Researcher: The target is 4a-hydroxytetrahydrobiopterin dehydratase from Jeotgalibacillus, and the binder is a nanobody against a mostly helical site.

Target sequence: MMKLSNEQIEERLSTLINWEINEKGEIEKEFIFDSYLSGIDFSGKVGNEAENKAHHPEITIQFKKVIIRSKTHDSDGLTEKDFSLAHAVERLYDY

Starting nanobody: QVQLAETGGGLVQPGGARTLSCAASESISSFFVVGWYRQAPGKPRELVAEIIGADFAVYGDSLKGRFTISRDNAANTVNLQMNNLAPEDTALYYCNAEMRIGLSIYEYWGQGTQVTVSS

Here is the predicted structure of the unmutated complex.
Amino acid sequence: MMKLSNEQIEERLSTLINWEINEKGEIEKEFIFDSYLSGIDFSGKVGNEAENKAHHPEITIQFKKVIIRSKTHDSDGLTEKDFSLAHAVERLYDY
Amino acid sequence: QVQLAETGGGLVQPGGARTLSCAASESISSFFVVGWYRQAPGKPRELVAEIIGADFAVYGDSLKGRFTISRDNAANTVNLQMNNLAPEDTALYYCNAEMRIGLSIYEYWGQGTQVTVSS
């Protein structure tokens, strides 16, 4: 599992919708919901995908908002697993 | 109507090799994600391998580099080469694909093919 170059990261980001790299070098996206409990339900589904992929994001649950952050700590950077997870997360938010 | 069909399962001896193949009813290049998952009895489904976009291959951690995923555009298949198989690889293997149309993501699954590694 190999840390991605900046060029590879830009290419992978172009396959996602509204993900950004934050100050800690994580890919990050905010998801908005009509209710607090919809965010909880979404977060549980993200957790299931993380288990299926053996790669776990930081999930921050706020009022009607969930923030997903992913980085590969073993590689001290971003890897293909971060983007695989992000694609799965986007699929779960398709209303 | 997209359909995915897996072949190549069966009984194999420990240390053996096997190639799984997934045929799609549409051109395999139409999917931005194609992949393989597996599920052993009493365990959750887990990622084996997937390709995102043209060539972003991602592998499950437990495979120890024994598996290789590829697209074969000429045969219109997604293939999983499995080497040095062990009893813990016994599972139902599922083909998975995703198609993006606008902002929507459509997910498709095959019915699965059983791989059984004898002890």

What does the site offer?

Modeller: Many charged side chains, including target K53, E80, E90 and R91, alongside F83, S84 and H87. Numbering is sequential along each chain, not an antibody scheme. All structures and binding effects here are predictions, not experimental findings.

Researcher: Binder I52 rests against target S84 and H87, Y59 grazes target K81, R100 bonds to target T15 and E90, and S104 has no steady partner. Is binding gained or reduced with I52W, Y59W, R100T and S104A?

Modeller: Greatly reduced, in the prediction. No reliable binding geometry emerges; tryptophan may crowd position 52, but its effect isn't isolated.

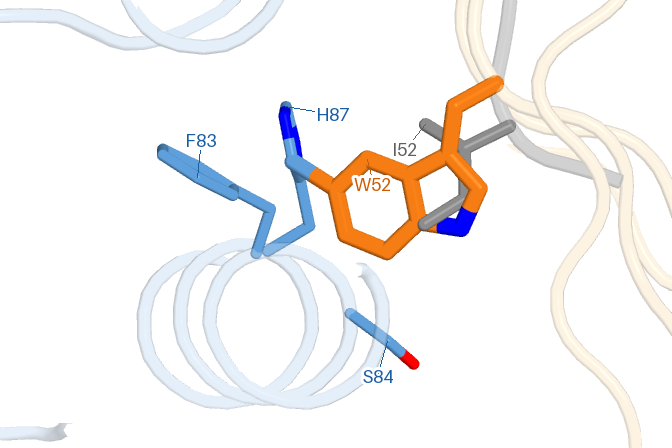
I52W near target F83, S84 and H87, with the old side chain gray, the new one orange and target residues blue. These views use one predicted model apiece and draw its polar contacts as dashes; the text follows the consensus of the predictions, so the two can differ.

Researcher: In CDR2, F56 lies against target R12 and E80. Suppose F56W were present. Would this become a poorer binder?

Modeller: No, it's predicted to be about as good. Tryptophan keeps target R12 and trades E80 for E11 and T15, apparently an even exchange.

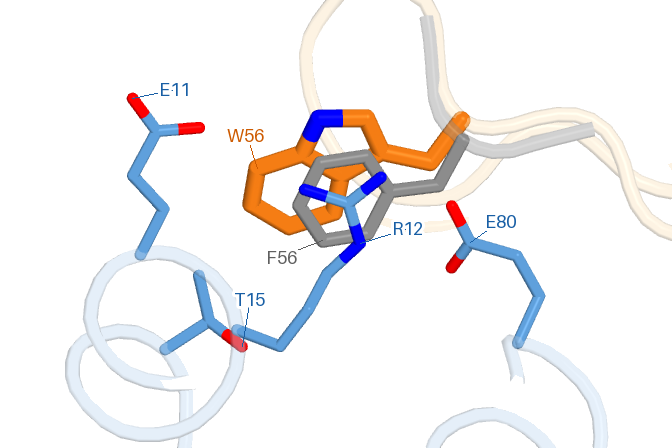
F56W with target E11, R12, T15 and E80.

Researcher: How's binding affected by I52Y, F56G and E98W, which replace both those CDR2 contacts and a salt bridge to target R91?

Modeller: Very negatively, as modelled. The placement is uncertain, but losing an aromatic ring and a charge pair while adding bulk could all contribute.

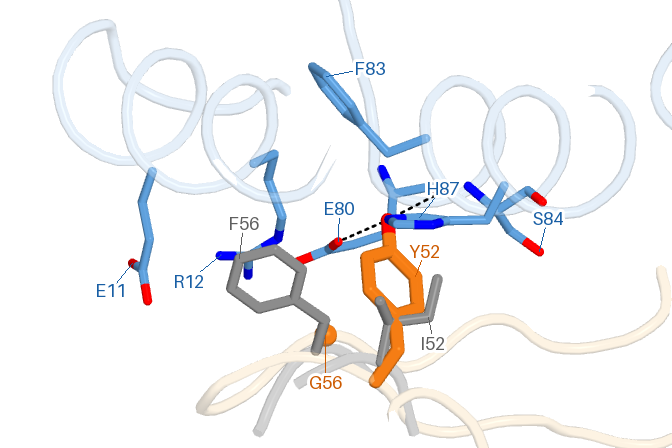
I52Y and F56G with target R12, E80, S84 and H87.

Researcher: Binder F32 touches target H87, while E98 and R100 pair with target R91 and E90. Would F32N, E98D and R100V be worth keeping?

Modeller: No, predicted binding declines. There is no dependable structure, though valine cannot preserve arginine's salt bridge.

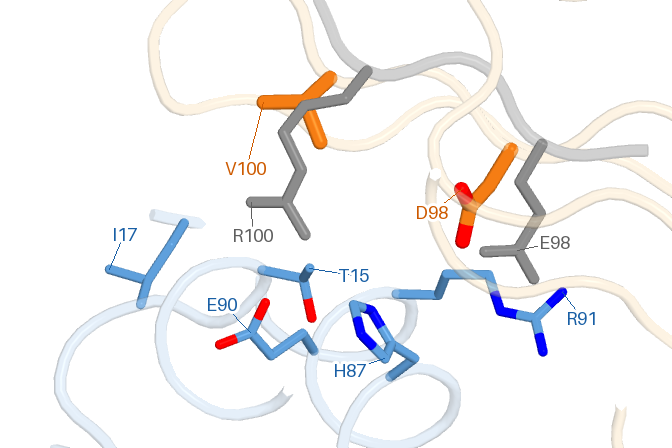
E98D and R100V with target T15, E90 and R91.

Researcher: Is binding enhanced by R100T alone? That arginine also hydrogen-bonds to the backbone of target T15.

Modeller: No, it's predicted to be diminished. Threonine makes no lasting contact, probably because it lacks arginine's reach and charge.

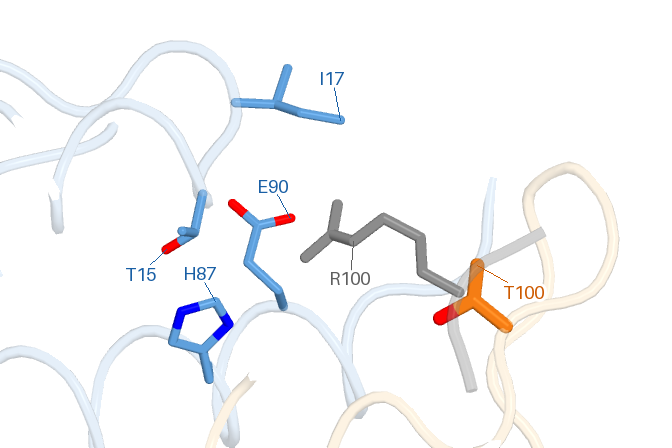
R100T with target T15, I17, H87 and E90.

Researcher: Take F32D, E98T and L103Y, where the old residues meet target H87, R91 and, faintly, I17. Is this mutant a stronger binder?

Modeller: No, it's expected to be weaker. Its contacts are unresolved; removing the charge opposite target R91 is one possible cause.

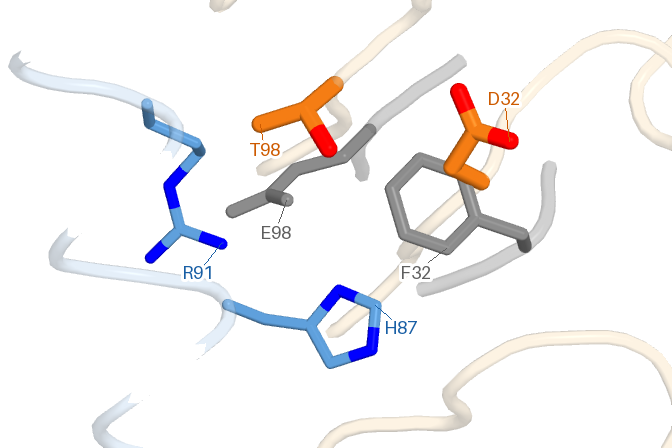
E98T and F32D with target H87 and R91.

Researcher: In CDR3, E107 also lies against target R91 and forms a salt bridge with it. Is binding gained or reduced with E107Q?

Modeller: Gained, by prediction, so E107Q enters the parent sequence, the one further edits build on. Glutamine keeps the packing and hydrogen-bonds to R91. With binder E98 already supplying a countercharge, a neutral amide may be cheaper to withdraw from water than a second acid.

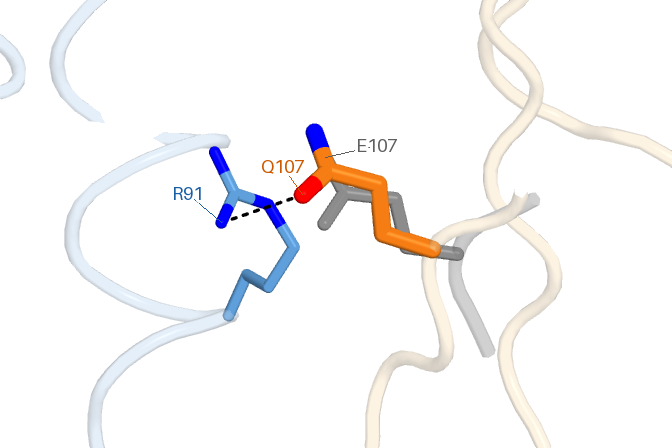
E107Q with target R91.

Researcher: Binder R100 still pairs with target E90. Would R100W make this a poorer binder?

Modeller: Yes, a far poorer one, as computed. No trustworthy placement emerges. Like threonine, tryptophan loses the charge, and its bulk may add a penalty.

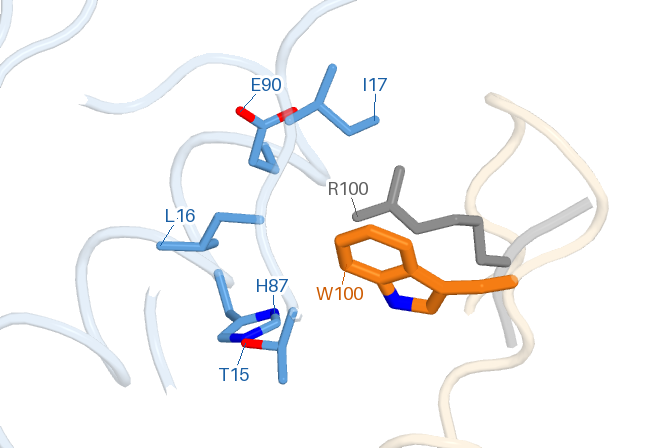
R100W with target T15, L16, I17, H87 and E90.

Researcher: How's binding affected by S104K, at a CDR3 serine with no steady contact?

Modeller: It isn't, really, in the prediction. Lysine forms a salt bridge with target D94, but the cost of shedding water may offset it. The parent sequence keeps serine.

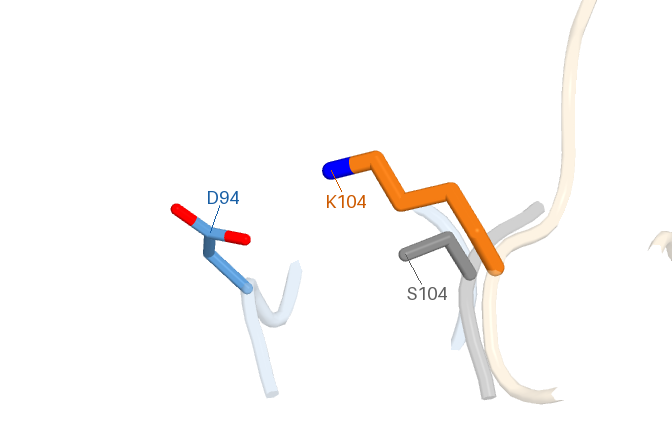
S104K with target D94.

Researcher: Binder E50 bonds to target K53 and S84, I52 meets target S84 and H87, F56 covers target R12, E80 and F83, and A57 grazes E80. Would E50K, I52L, F56Y and A57R be worth adopting?

Modeller: No, predicted binding declines sharply. The geometry is unreliable, but E50K plausibly turns attraction to target K53 into repulsion.

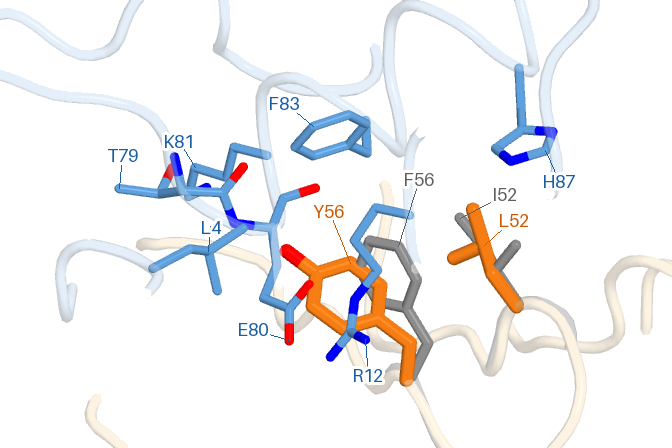
F56Y and I52L, laid onto the parent sequence's pose, with target R12, E80, F83 and H87.

Researcher: Is binding enhanced by F56L, E98Y, L103R and Q107R? Binder F56 covers that same patch, L103 now touches target Y95, and E98 and Q107 hold target R91.

Modeller: No, greatly diminished, as modelled. The new contacts are unclear, though removing an acid and adding arginine beside R91 probably creates a charge mismatch.

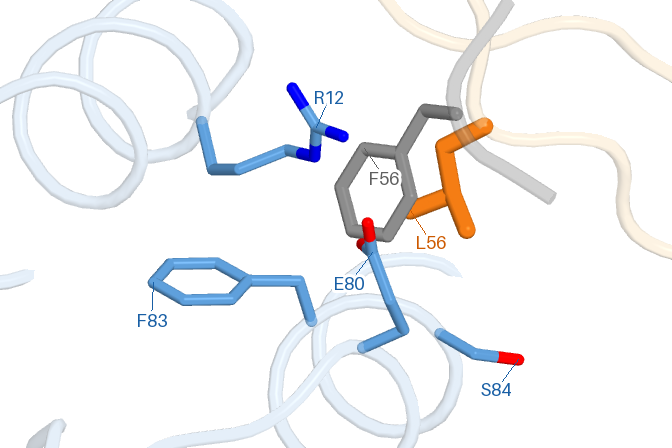
F56L with target R12, E80, F83 and S84.

Researcher: Is the F32N, V34L, F56W and A57L mutant stronger? Binder F32 meets target H87, V34 has no steady partner, and the other two sit by target E80.

Modeller: No, it's predicted to be weaker. Positions 34, 56 and 57 behave as before, but N32 loses target H87 and binder V58 loses target K81. That lost packing may explain the decline.

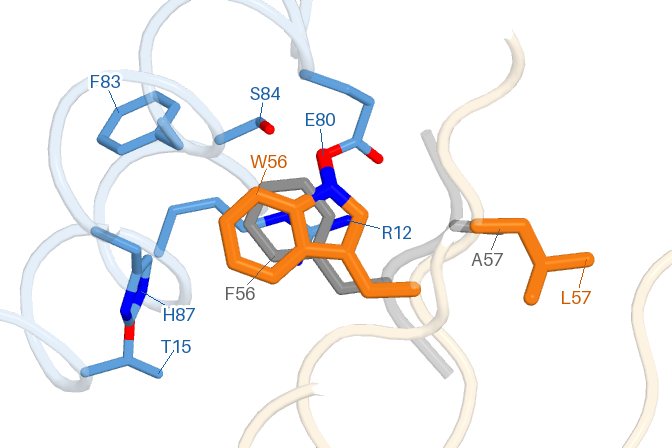
F56W and A57L with target R12, E80 and F83.

Researcher: Binder I52 touches target S84 and H87, E98 holds target R91, and G53 and M99 lack steady contacts. Is binding gained or reduced with I52L, G53P, E98D and M99L?

Modeller: Gained, in the prediction, and all four join the parent sequence. L52 adds target F83, P53 settles against target T15 and H87, D98 keeps the salt bridge, and L99 stays uninvolved. Binder F56 gains target E11, while F32 loses H87. Closer CDR2 packing and a stiffer loop may help, but no single edit can be credited.

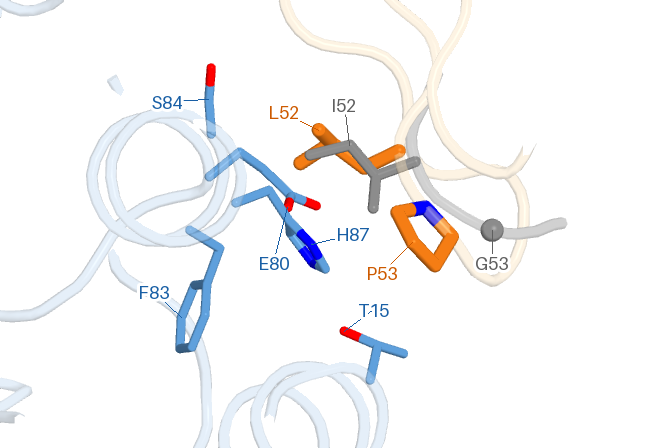
I52L and G53P with target T15, F83, S84 and H87.

Researcher: Binder A54, A57 and S104 only brush target T15, E80 and D94, respectively. Suppose A54G, A57L and S104K were present. Would it be a poorer binder?

Modeller: No, a better one is predicted, and the parent sequence takes all three. K104 forms a salt bridge with D94, while the other contacts stay faint. Since S104K alone made little difference earlier, the contacts don't fully explain the gain.

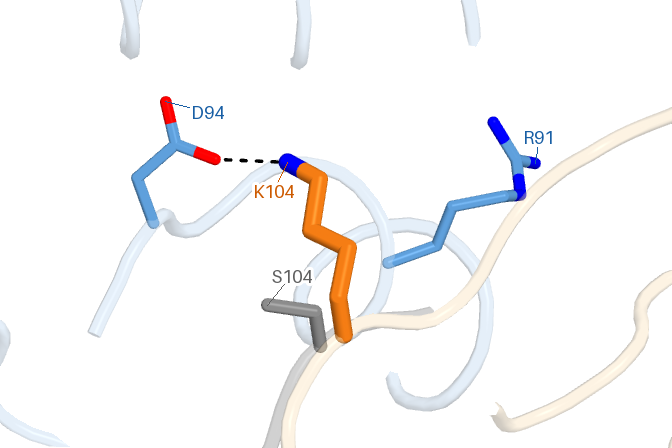
S104K with target R91 and D94.

Researcher: How's binding affected by I28V, at a CDR1 position with no steady contact?

Modeller: Hardly at all, as computed. Valine also stays clear of the target, and isn't kept.

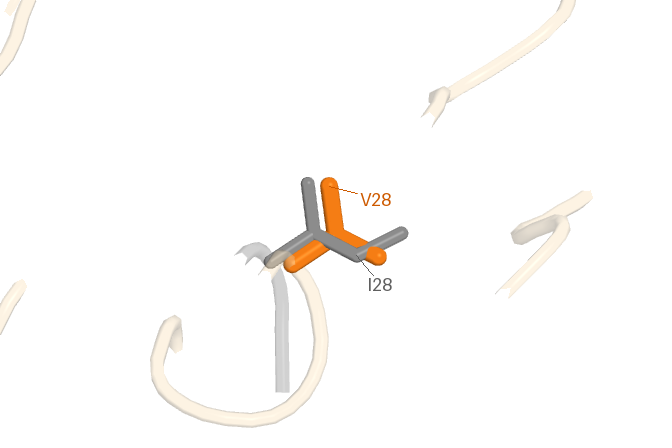
I28V, with no target residue close enough to draw.

Researcher: Binder V33 and G54 graze target H87 and T15, L52 meets target F83 and S84, and F56 meets target E11 and R12. Would V33A, L52Y, G54A and F56A be worth keeping?

Modeller: No, predicted binding declines steeply. Y52 hydrogen-bonds to target E80, A54 reaches target E11 and R12, and R100 regains a salt bridge to target E90. However, A33 loses contact, A56 retains only R12, and binder V58 loses target S84. The new bonds may not repay the missing ring and disturbed packing.

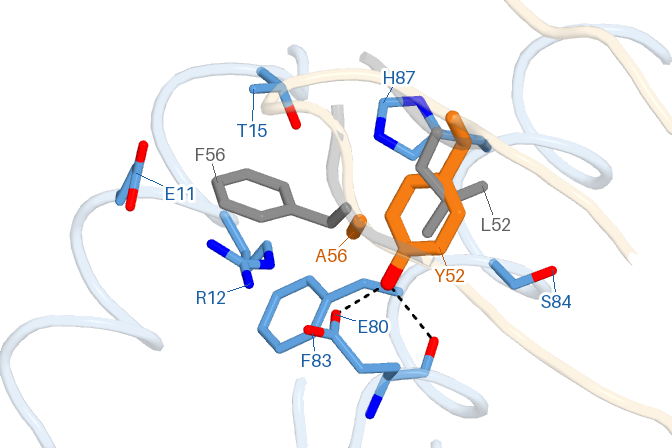
L52Y and F56A with target E11, R12, E80, F83 and S84.

Researcher: Binder D55 has no steady partner. Is binding enhanced by D55G?

Modeller: No, it's essentially unaltered in the prediction, and aspartate stays. Glycine has no partner either, and binder F56's added contact with target E80 seems to matter little.

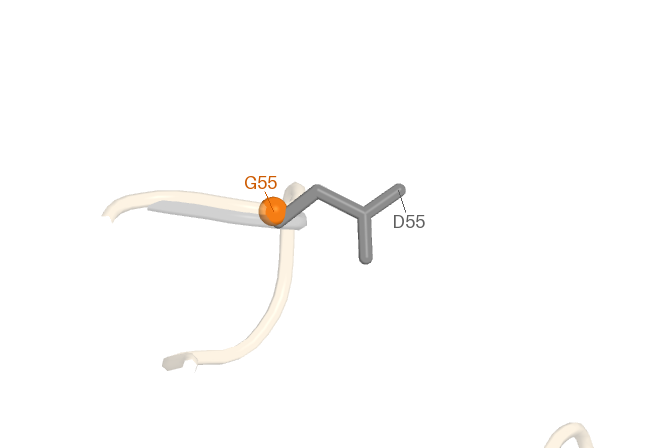
D55G, with no target residue within drawing range.

Researcher: In CDR1, F31 also lacks a steady contact. Is the F31L mutant a stronger binder?

Modeller: No, it's expected to bind about as well, probably because leucine also sits outside the interface. The parent sequence is unchanged.

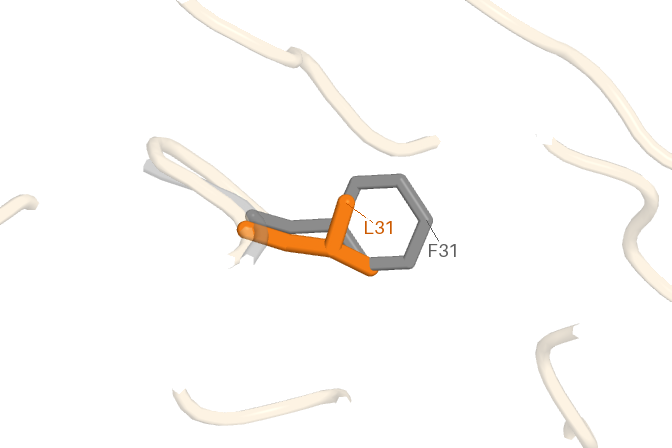
F31L, with no target residue near enough to show.

Researcher: Which design is best overall?

Modeller: The one carrying I52L, G53P, A54G, A57L, E98D, M99L, S104K and E107Q. It is predicted to bind far better than the start, with a confidently modelled interface.

Final nanobody: QVQLAETGGGLVQPGGARTLSCAASESISSFFVVGWYRQAPGKPRELVAEILPGDFLVYGDSLKGRFTISRDNAANTVNLQMNNLAPEDTALYYCNADLRIGLKIYQYWGQGTQVTVSS

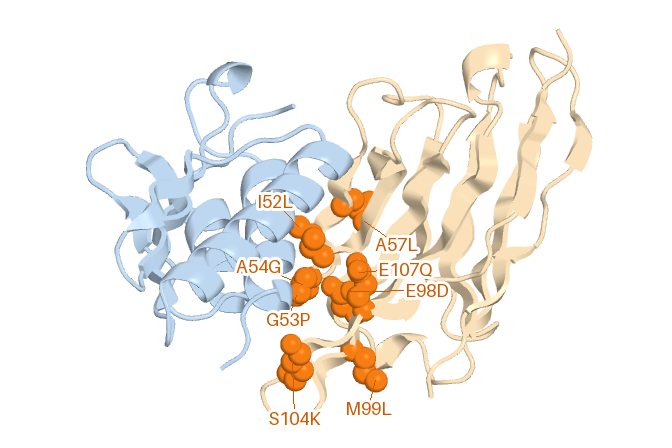
The final complex, with the target pale blue, the binder pale orange and side chains that differ from the start as orange spheres.

Researcher: What does this target want from a binder?

Modeller: The predictions favor nonpolar CDR2 packing: L52 and P53 against target F83, S84, T15 and H87, an aromatic at 56 by target R12, and V58 by target E80. Around that, they favor polar partners: Y37 and E50 for target K53, D61 for target K81, and L47's backbone for target N52, though none was varied alone. Target R91 suits an acid at 98, neutral Q107 and nonpolar I105, while K104 can pair with target D94.

They disfavor threonine or tryptophan at 100, although R100's salt bridge doesn't persist in the final design. On evidence from combined edits only, they also disfavor aromatics at 52, tiny residues at 56, and positive charges facing target K53 or R91.